Antibody variants against a Lactobacillales FeS cluster biogenesis domain protein

This site asks an antibody to cover nonpolar side chains while also satisfying exposed backbone groups, histidines and charges of both signs. Burying a polar group costs it the surrounding water, so fit and hydrogen bonding have to be solved together. The target is an FeS cluster biogenesis domain-containing protein from Lactobacillales.

Target sequence: MKLFFSNKAINKLQSLSQLEHICLNDTQYLHISNEQEVDLVLRTNETDFSAYDEVLETHIGQVHVRKSALKFLGHDNRIDFDDFRQVFVLIVDGHVMNDNIYLQKAS

Starting antibody Fv: VH: QVQLVQSGAEVKKPGASVKVSCKASGYTFTDYIIHWVRQAPGQGLEWMGRIFPRGGYTKYAPRLQDRVTMTRDTSTSTVYMELSSLRSEDTAVYYCARLSQSPEVPEAVWGQGTTVTVSS VL: DVVMTQSPLSLPVTLGQPASISCKSSQSLLIIDDDYYVNWFQQRPGQSPRRLIYKASNRASGVPDRFSGSGSGTDFTLKISRVEAEDVGVYYCMQSSAFLDTFGQGTRLEIK

Predicted complex (target, then binder):
Amino acid sequence: MKLFFSNKAINKLQSLSQLEHICLNDTQYLHISNEQEVDLVLRTNETDFSAYDEVLETHIGQVHVRKSALKFLGHDNRIDFDDFRQVFVLIVDGHVMNDNIYLQKAS
Amino acid sequence: QVQLVQSGAEVKKPGASVKVSCKASGYTFTDYIIHWVRQAPGQGLEWMGRIFPRGGYTKYAPRLQDRVTMTRDTSTSTVYMELSSLRSEDTAVYYCARLSQSPEVPEAVWGQGTTVTVSS
Amino acid sequence: DVVMTQSPLSLPVTLGQPASISCKSSQSLLIIDDDYYVNWFQQRPGQSPRRLIYKASNRASGVPDRFSGSGSGTDFTLKISRVEAEDVGVYYCMQSSAFLDTFGQGTRLEIK
């Protein structure tokens, strides 16, 4: 299982000061109007990693992953940023799996 | 060797349902999306939808969304495609496929196809 | 939905001559920043499809180097530098840059 961030995703996170302590989480109830509705959450600036079950080594550092979020991931996972729609996108094996990643900053 | 082996041909009446199986072998089943694609006689390829076996997450072509259901059984490394309310237009060869575009997985893998005939 | 429109739909070619197949999307495929997720498949009579090209320009394993892909934006092309008898079949483009995957209508290549 591999995770990559595109240059657009990195640049966007950097512009928001959110390129540190990156975690993958999920939401189970927000934006429920769509079918197949459990969404991936990209959570940054995390201070407590005890809730996360896995660590992925990436070219931008370690990313911590909650077990429930692992079910969205395949072999080749990419996080990209769609400049037109201003949303983060998950690509699995070269197919857009989720075009509604929720970005969250730990307080 | 990576293989996708499908269930055998089926003959159905209009209004019935069909369930086609696709058994994967030779790779980590839960790591890769499986697509379903059909081809009516003399026609082109039509994407029906996909399933991600790890979470069972699906996305269907809008034209089929009301009638198609894709499921998986991780204990047998098998995906299923069920199409309900069959019409004569559903007569086709049905394929499952692993269509990864990762540089590290350079091959697409197609099942042998399953012929479904809906006789009027 | 993204519509992929192929041209020509029928392509008679003399053995040893080049062939070119166009695939045009109904909208820009720039949504995915790093790559165009466009595939080309070949389907020989009576067989399952075979991938020739992935990510618009990458040749799949075991595909002869006479096959090449190119394109960007909305316009994508499959080229065969020298057509051989074994190249007879139907060629499909497919995009996976949008949330729904879509195929072109197919181009039937035949030897004249």

All structures and binding outcomes here are computed predictions, not measurements. HC and LC mark the antibody's heavy and light chains, each numbered sequentially. Every variant is compared with the template, meaning the best design so far.

1. Is HC Y32N + LC S96N an upgrade over the starting template? Result: No, it is a predicted sideways move. In CDR-H1, HC Y32 lies against target H75 and D93, whereas asparagine only hydrogen-bonds to D93. In CDR-L3, the hydrogen bond from LC 96 moves from the backbone of target G94 to H95. The new bonds may roughly repay what is lost.

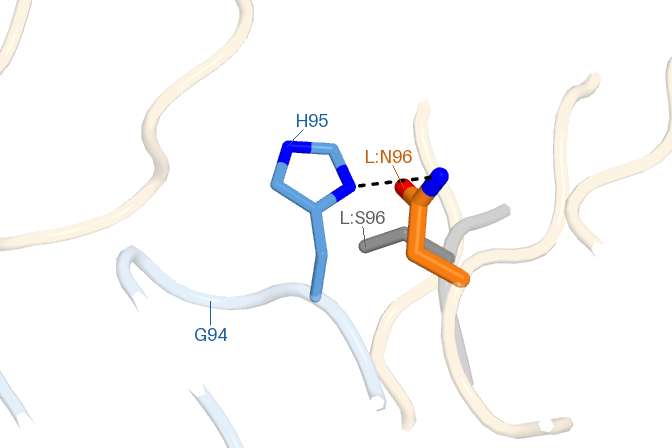
LC S96N, with the old side chain in gray, the new one in orange and target G94 and H95 in blue. Throughout, dashed lines are the polar contacts of just the one model drawn; some don't hold up in repeat predictions, and the text doesn't count them.

2. Does LC L30Y + I31D help or hurt? Result: Neither, in the prediction. Both original CDR-L1 residues only graze the target. The tyrosine hydrogen-bonds to target D80 and rests on D82, while the aspartate's backbone bonds to target K8. These bonds may be worth little more than the bonds to water they replace.

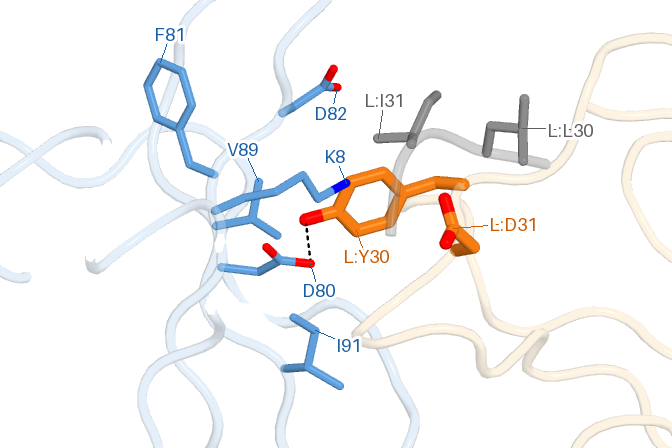
LC L30Y + I31D near target K8, D80 and D82.

3. If HC Y32H + LC F99L were the only difference from the template, would binding stay the same? Result: No, it is predicted to increase, and both replacements are kept. HC H32 retains ring contact with target H75 and D93 and adds a hydrogen bond to D93. LC L99, in CDR-L3, touches target D99 as well as V96. Elsewhere, LC K55 is no longer close to the like charge of target R78. Either replacement could be responsible.

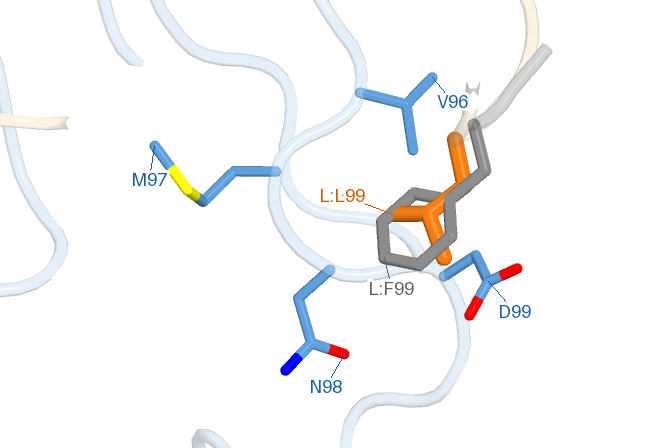
LC F99L beside target V96, M97, N98 and D99.

4. Is HC Y57W an upgrade? Result: No, predicted binding is about level, and the template stands. Either ring at this CDR-H2 position leans on target F72, so the larger tryptophan appears to find nothing more to hold.

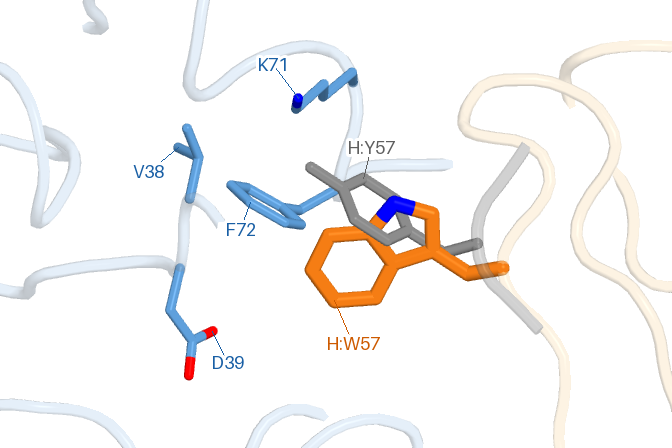
HC Y57W near target K71 and F72.

5. Does HC F52T + LC S96T help or hurt? Result: Neither, as modelled. In CDR-H2, HC F52 covers target K71 through G74, plus M97. Threonine keeps the M97 contact and bonds to the K71 backbone, while HC R54 loses its contacts with target K71 and L73. LC T96 preserves serine's interactions and adds a backbone bond with target V96. Polar gains may offset the lost packing.

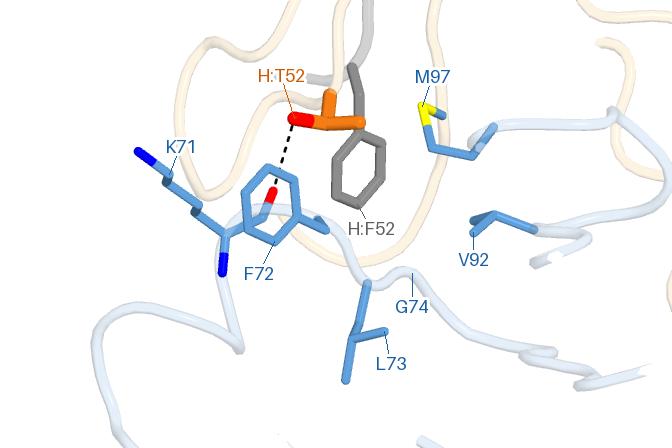
HC F52T among target K71, F72, L73, G74 and M97.

6. With only HC H32F + LC I32S changed, would binding stay the same? Result: No, it is expected to rise, and this variant becomes the template. HC F32 still lies on target H75 and D93, without histidine's hydrogen bond. In CDR-L1, LC 32 trades nonpolar contact with target I91 for hydrogen bonds to R78 and D80, and LC D35 gains a salt bridge to target R78. A small hydroxyl plausibly suits this charged patch, though neither replacement is tested alone.

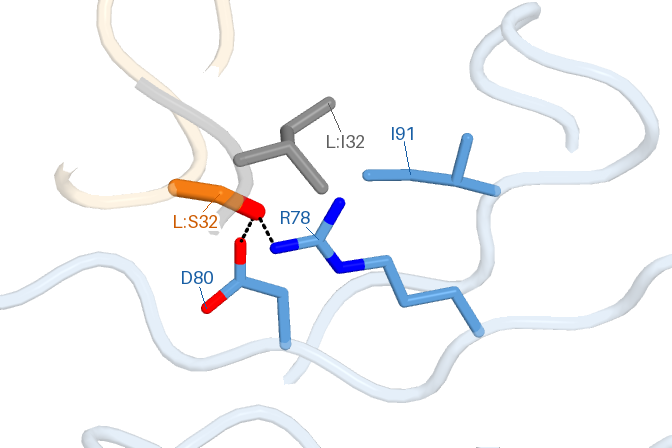
LC I32S near target R78, D80 and I91.

7. Is LC S96T + L99F an upgrade? Result: No, it is a predicted downgrade. LC 96 loses its backbone bond with target V96, and HC L99 loses its bond to target H95. The restored LC F99 touches target M97 as well as V96 and D99. Two bulkier residues may disturb the seating of CDR-L3. Since LC T96 is tolerated in variant 5, phenylalanine is the likelier cause, though this is unproven.

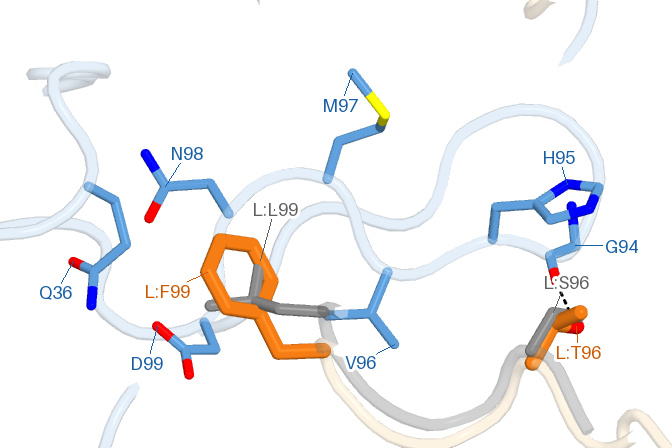
LC S96T + L99F along target G94 through D99.

8. Does LC I31K + A98S help or hurt? Result: It helps predicted binding, and both join the template. LC K31 keeps isoleucine's contact with target I91 and adds a salt bridge to D82, while LC D35 loses its bridge to target R78. LC 98, in CDR-L3, only brushes target V96 before and after. Lysine's hydrocarbon stem and charged tip seem suited to this mixed surface, but its share of the gain is not isolated.

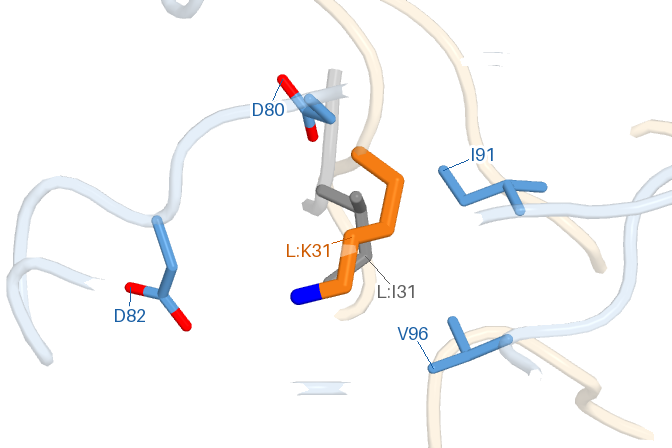
LC I31K near target D80, D82 and I91.

9. If HC F52L were the only difference, would binding hold steady? Result: No, computed binding increases, and leucine is carried forward. It keeps contact with nonpolar target F72, L73 and M97 and gives up K71 and G74. HC Y57 gains a hydrogen bond to the backbone of target M97. The smaller side chain may fit the hydrophobic patch more comfortably and let its neighbor settle.

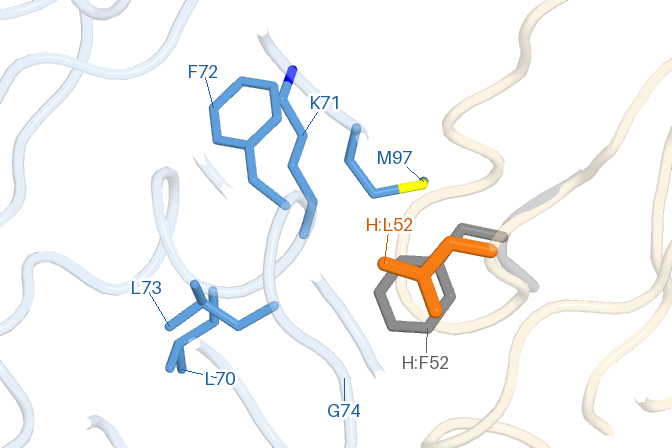
HC F52L beside target F72, L73 and M97.

10. Is LC D33I + D101Q an upgrade? Result: No, the prediction is a sideways move. In CDR-L1, LC 33 exchanges a salt bridge with target R78 for contact with S6. In CDR-L3, LC Q101 keeps aspartate's hydrogen bond to target H95 and also rests against it. Added packing may balance the lost charge pair.

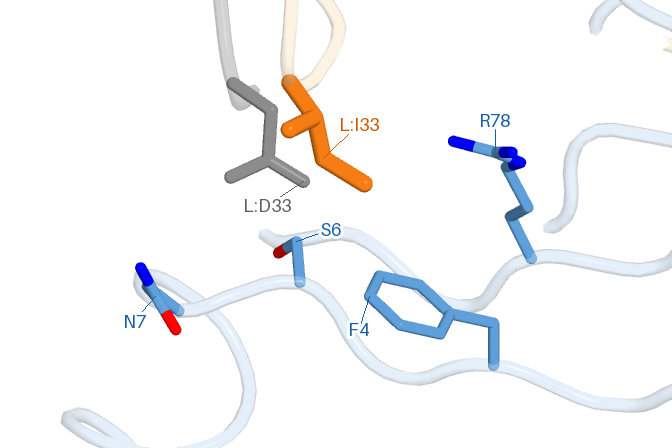
LC D33I near target S6 and R78.

11. Does LC S96W help or hurt? Result: It hurts predicted binding badly. Serine's hydroxyl bonds to the backbone of target G94, whereas tryptophan presses on G94 and H95 without that bond. In CDR-H3, HC L99 also loses its bond to target H95, and HC Q101 its hold on target G94. The bulky ring probably disrupts a network shared by both chains.

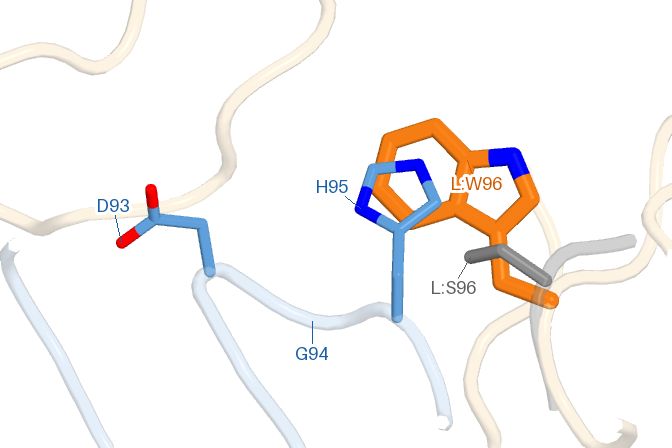
LC S96W beside target D93, G94 and H95.

12. With HC D31S + R54K as the only difference, would binding stay the same? Result: Yes, it is predicted to stay about the same. In CDR-H1, HC 31 holds target H75 through a backbone bond and packing, both of which serine retains. In CDR-H2, HC K54 keeps the bond to the backbone of target L73 but loses arginine's contact with L70 and K71. The preserved bonds may matter more than that packing.

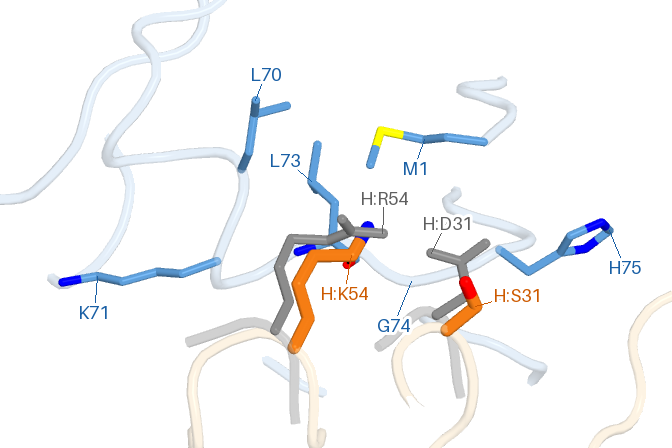
HC D31S + R54K near target L70, K71, L73 and H75.

13. Is LC K31P + S32T an upgrade? Result: No, modelled binding is much the same. LC 31 loses its packing on target I91, and LC 32 its hydrogen bonds to target D80, leaving both barely in reach of the target. LC L30 picks up target D82. The contacts do not explain why these losses cost so little.

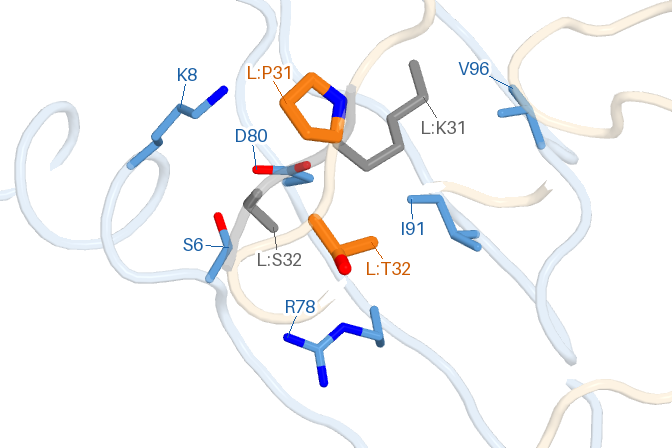
LC K31P + S32T near target K8, R78, D80 and I91.

14. Does HC Q101K help or hurt? Result: It hurts, by prediction. This CDR-H3 glutamine pairs its backbone with that of target D93 and bonds through its side chain to the G94 backbone. Lysine touches both residues but makes neither bond, and forms no salt bridge with D93. A nearby opposite charge seems a poor substitute for a well-placed amide.

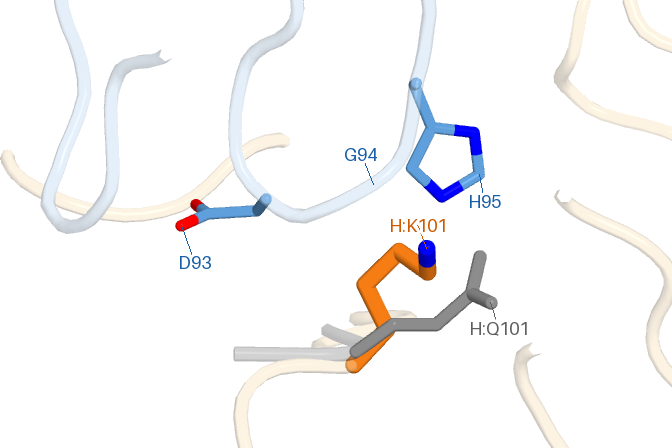
HC Q101K beside target D93, G94 and H95.

15. If only HC S102Y + LC Y37E changed, would binding stay the same? Result: No, it is predicted to fall. In CDR-H3, HC S102 touches just target D76, while tyrosine also reaches D93 and bonds to R78 and the G94 backbone. However, LC 37 in CDR-L1 loses target I91, HC F32 and S100 lose target D93, and HC E104 comes near the like charge of target D76. Lost packing and repulsion may outweigh the gains, with neither replacement singled out.

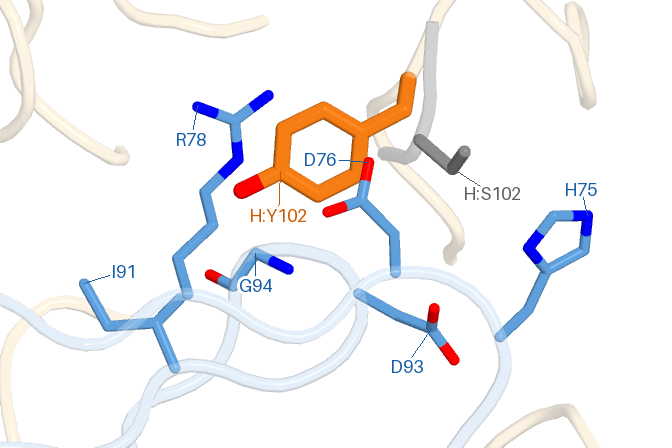
HC S102Y among target D76, R78, D93 and G94.

The best design overall is variant 9, which differs from the start by HC Y32F + F52L and LC I31K + I32S + A98S + F99L. Its predicted binding is far better than the start's, and its interface is modelled with confidence.

Final sequence: VH: QVQLVQSGAEVKKPGASVKVSCKASGYTFTDFIIHWVRQAPGQGLEWMGRILPRGGYTKYAPRLQDRVTMTRDTSTSTVYMELSSLRSEDTAVYYCARLSQSPEVPEAVWGQGTTVTVSS VL: DVVMTQSPLSLPVTLGQPASISCKSSQSLLKSDDDYYVNWFQQRPGQSPRRLIYKASNRASGVPDRFSGSGSGTDFTLKISRVEAEDVGVYYCMQSSSLLDTFGQGTRLEIK

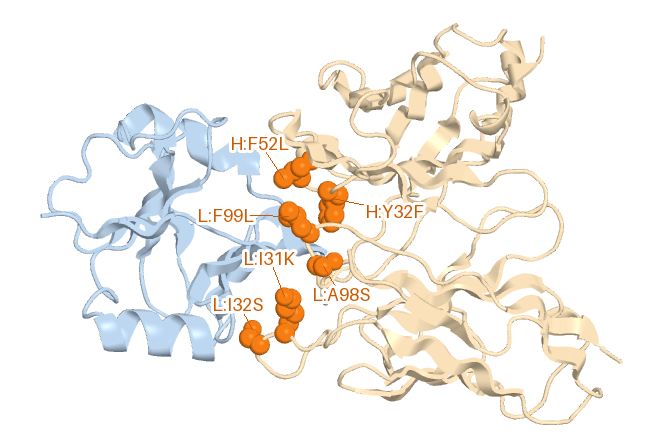
The final complex, with the target in pale blue, the antibody in pale orange and side chains that differ from the start as orange spheres.

What does this target want? The predictions favor a close hydrogen-bonded fit around target D93 through V96, supplied by HC R50, L99 and Q101 with LC S96 and D101. Single replacements support a small polar residue at LC 96, glutamine at HC 101, and leucine over phenylalanine at HC 52, facing target F72, L73 and M97.

Paired replacements suggest, less firmly, a ring at HC 32 against target H75 and D93, and leucine at LC 99 against target V96. Lysine at LC 31 and serine at LC 32 accompany gains near target D80, although proline and threonine together do about as well. The predictions argue against a bulky ring at LC 96, lysine at HC 101, and the pairs LC S96T + L99F and HC S102Y + LC Y37E. Extra contacts alone are a poor guide, so check that a replacement leaves the central backbone bonds intact.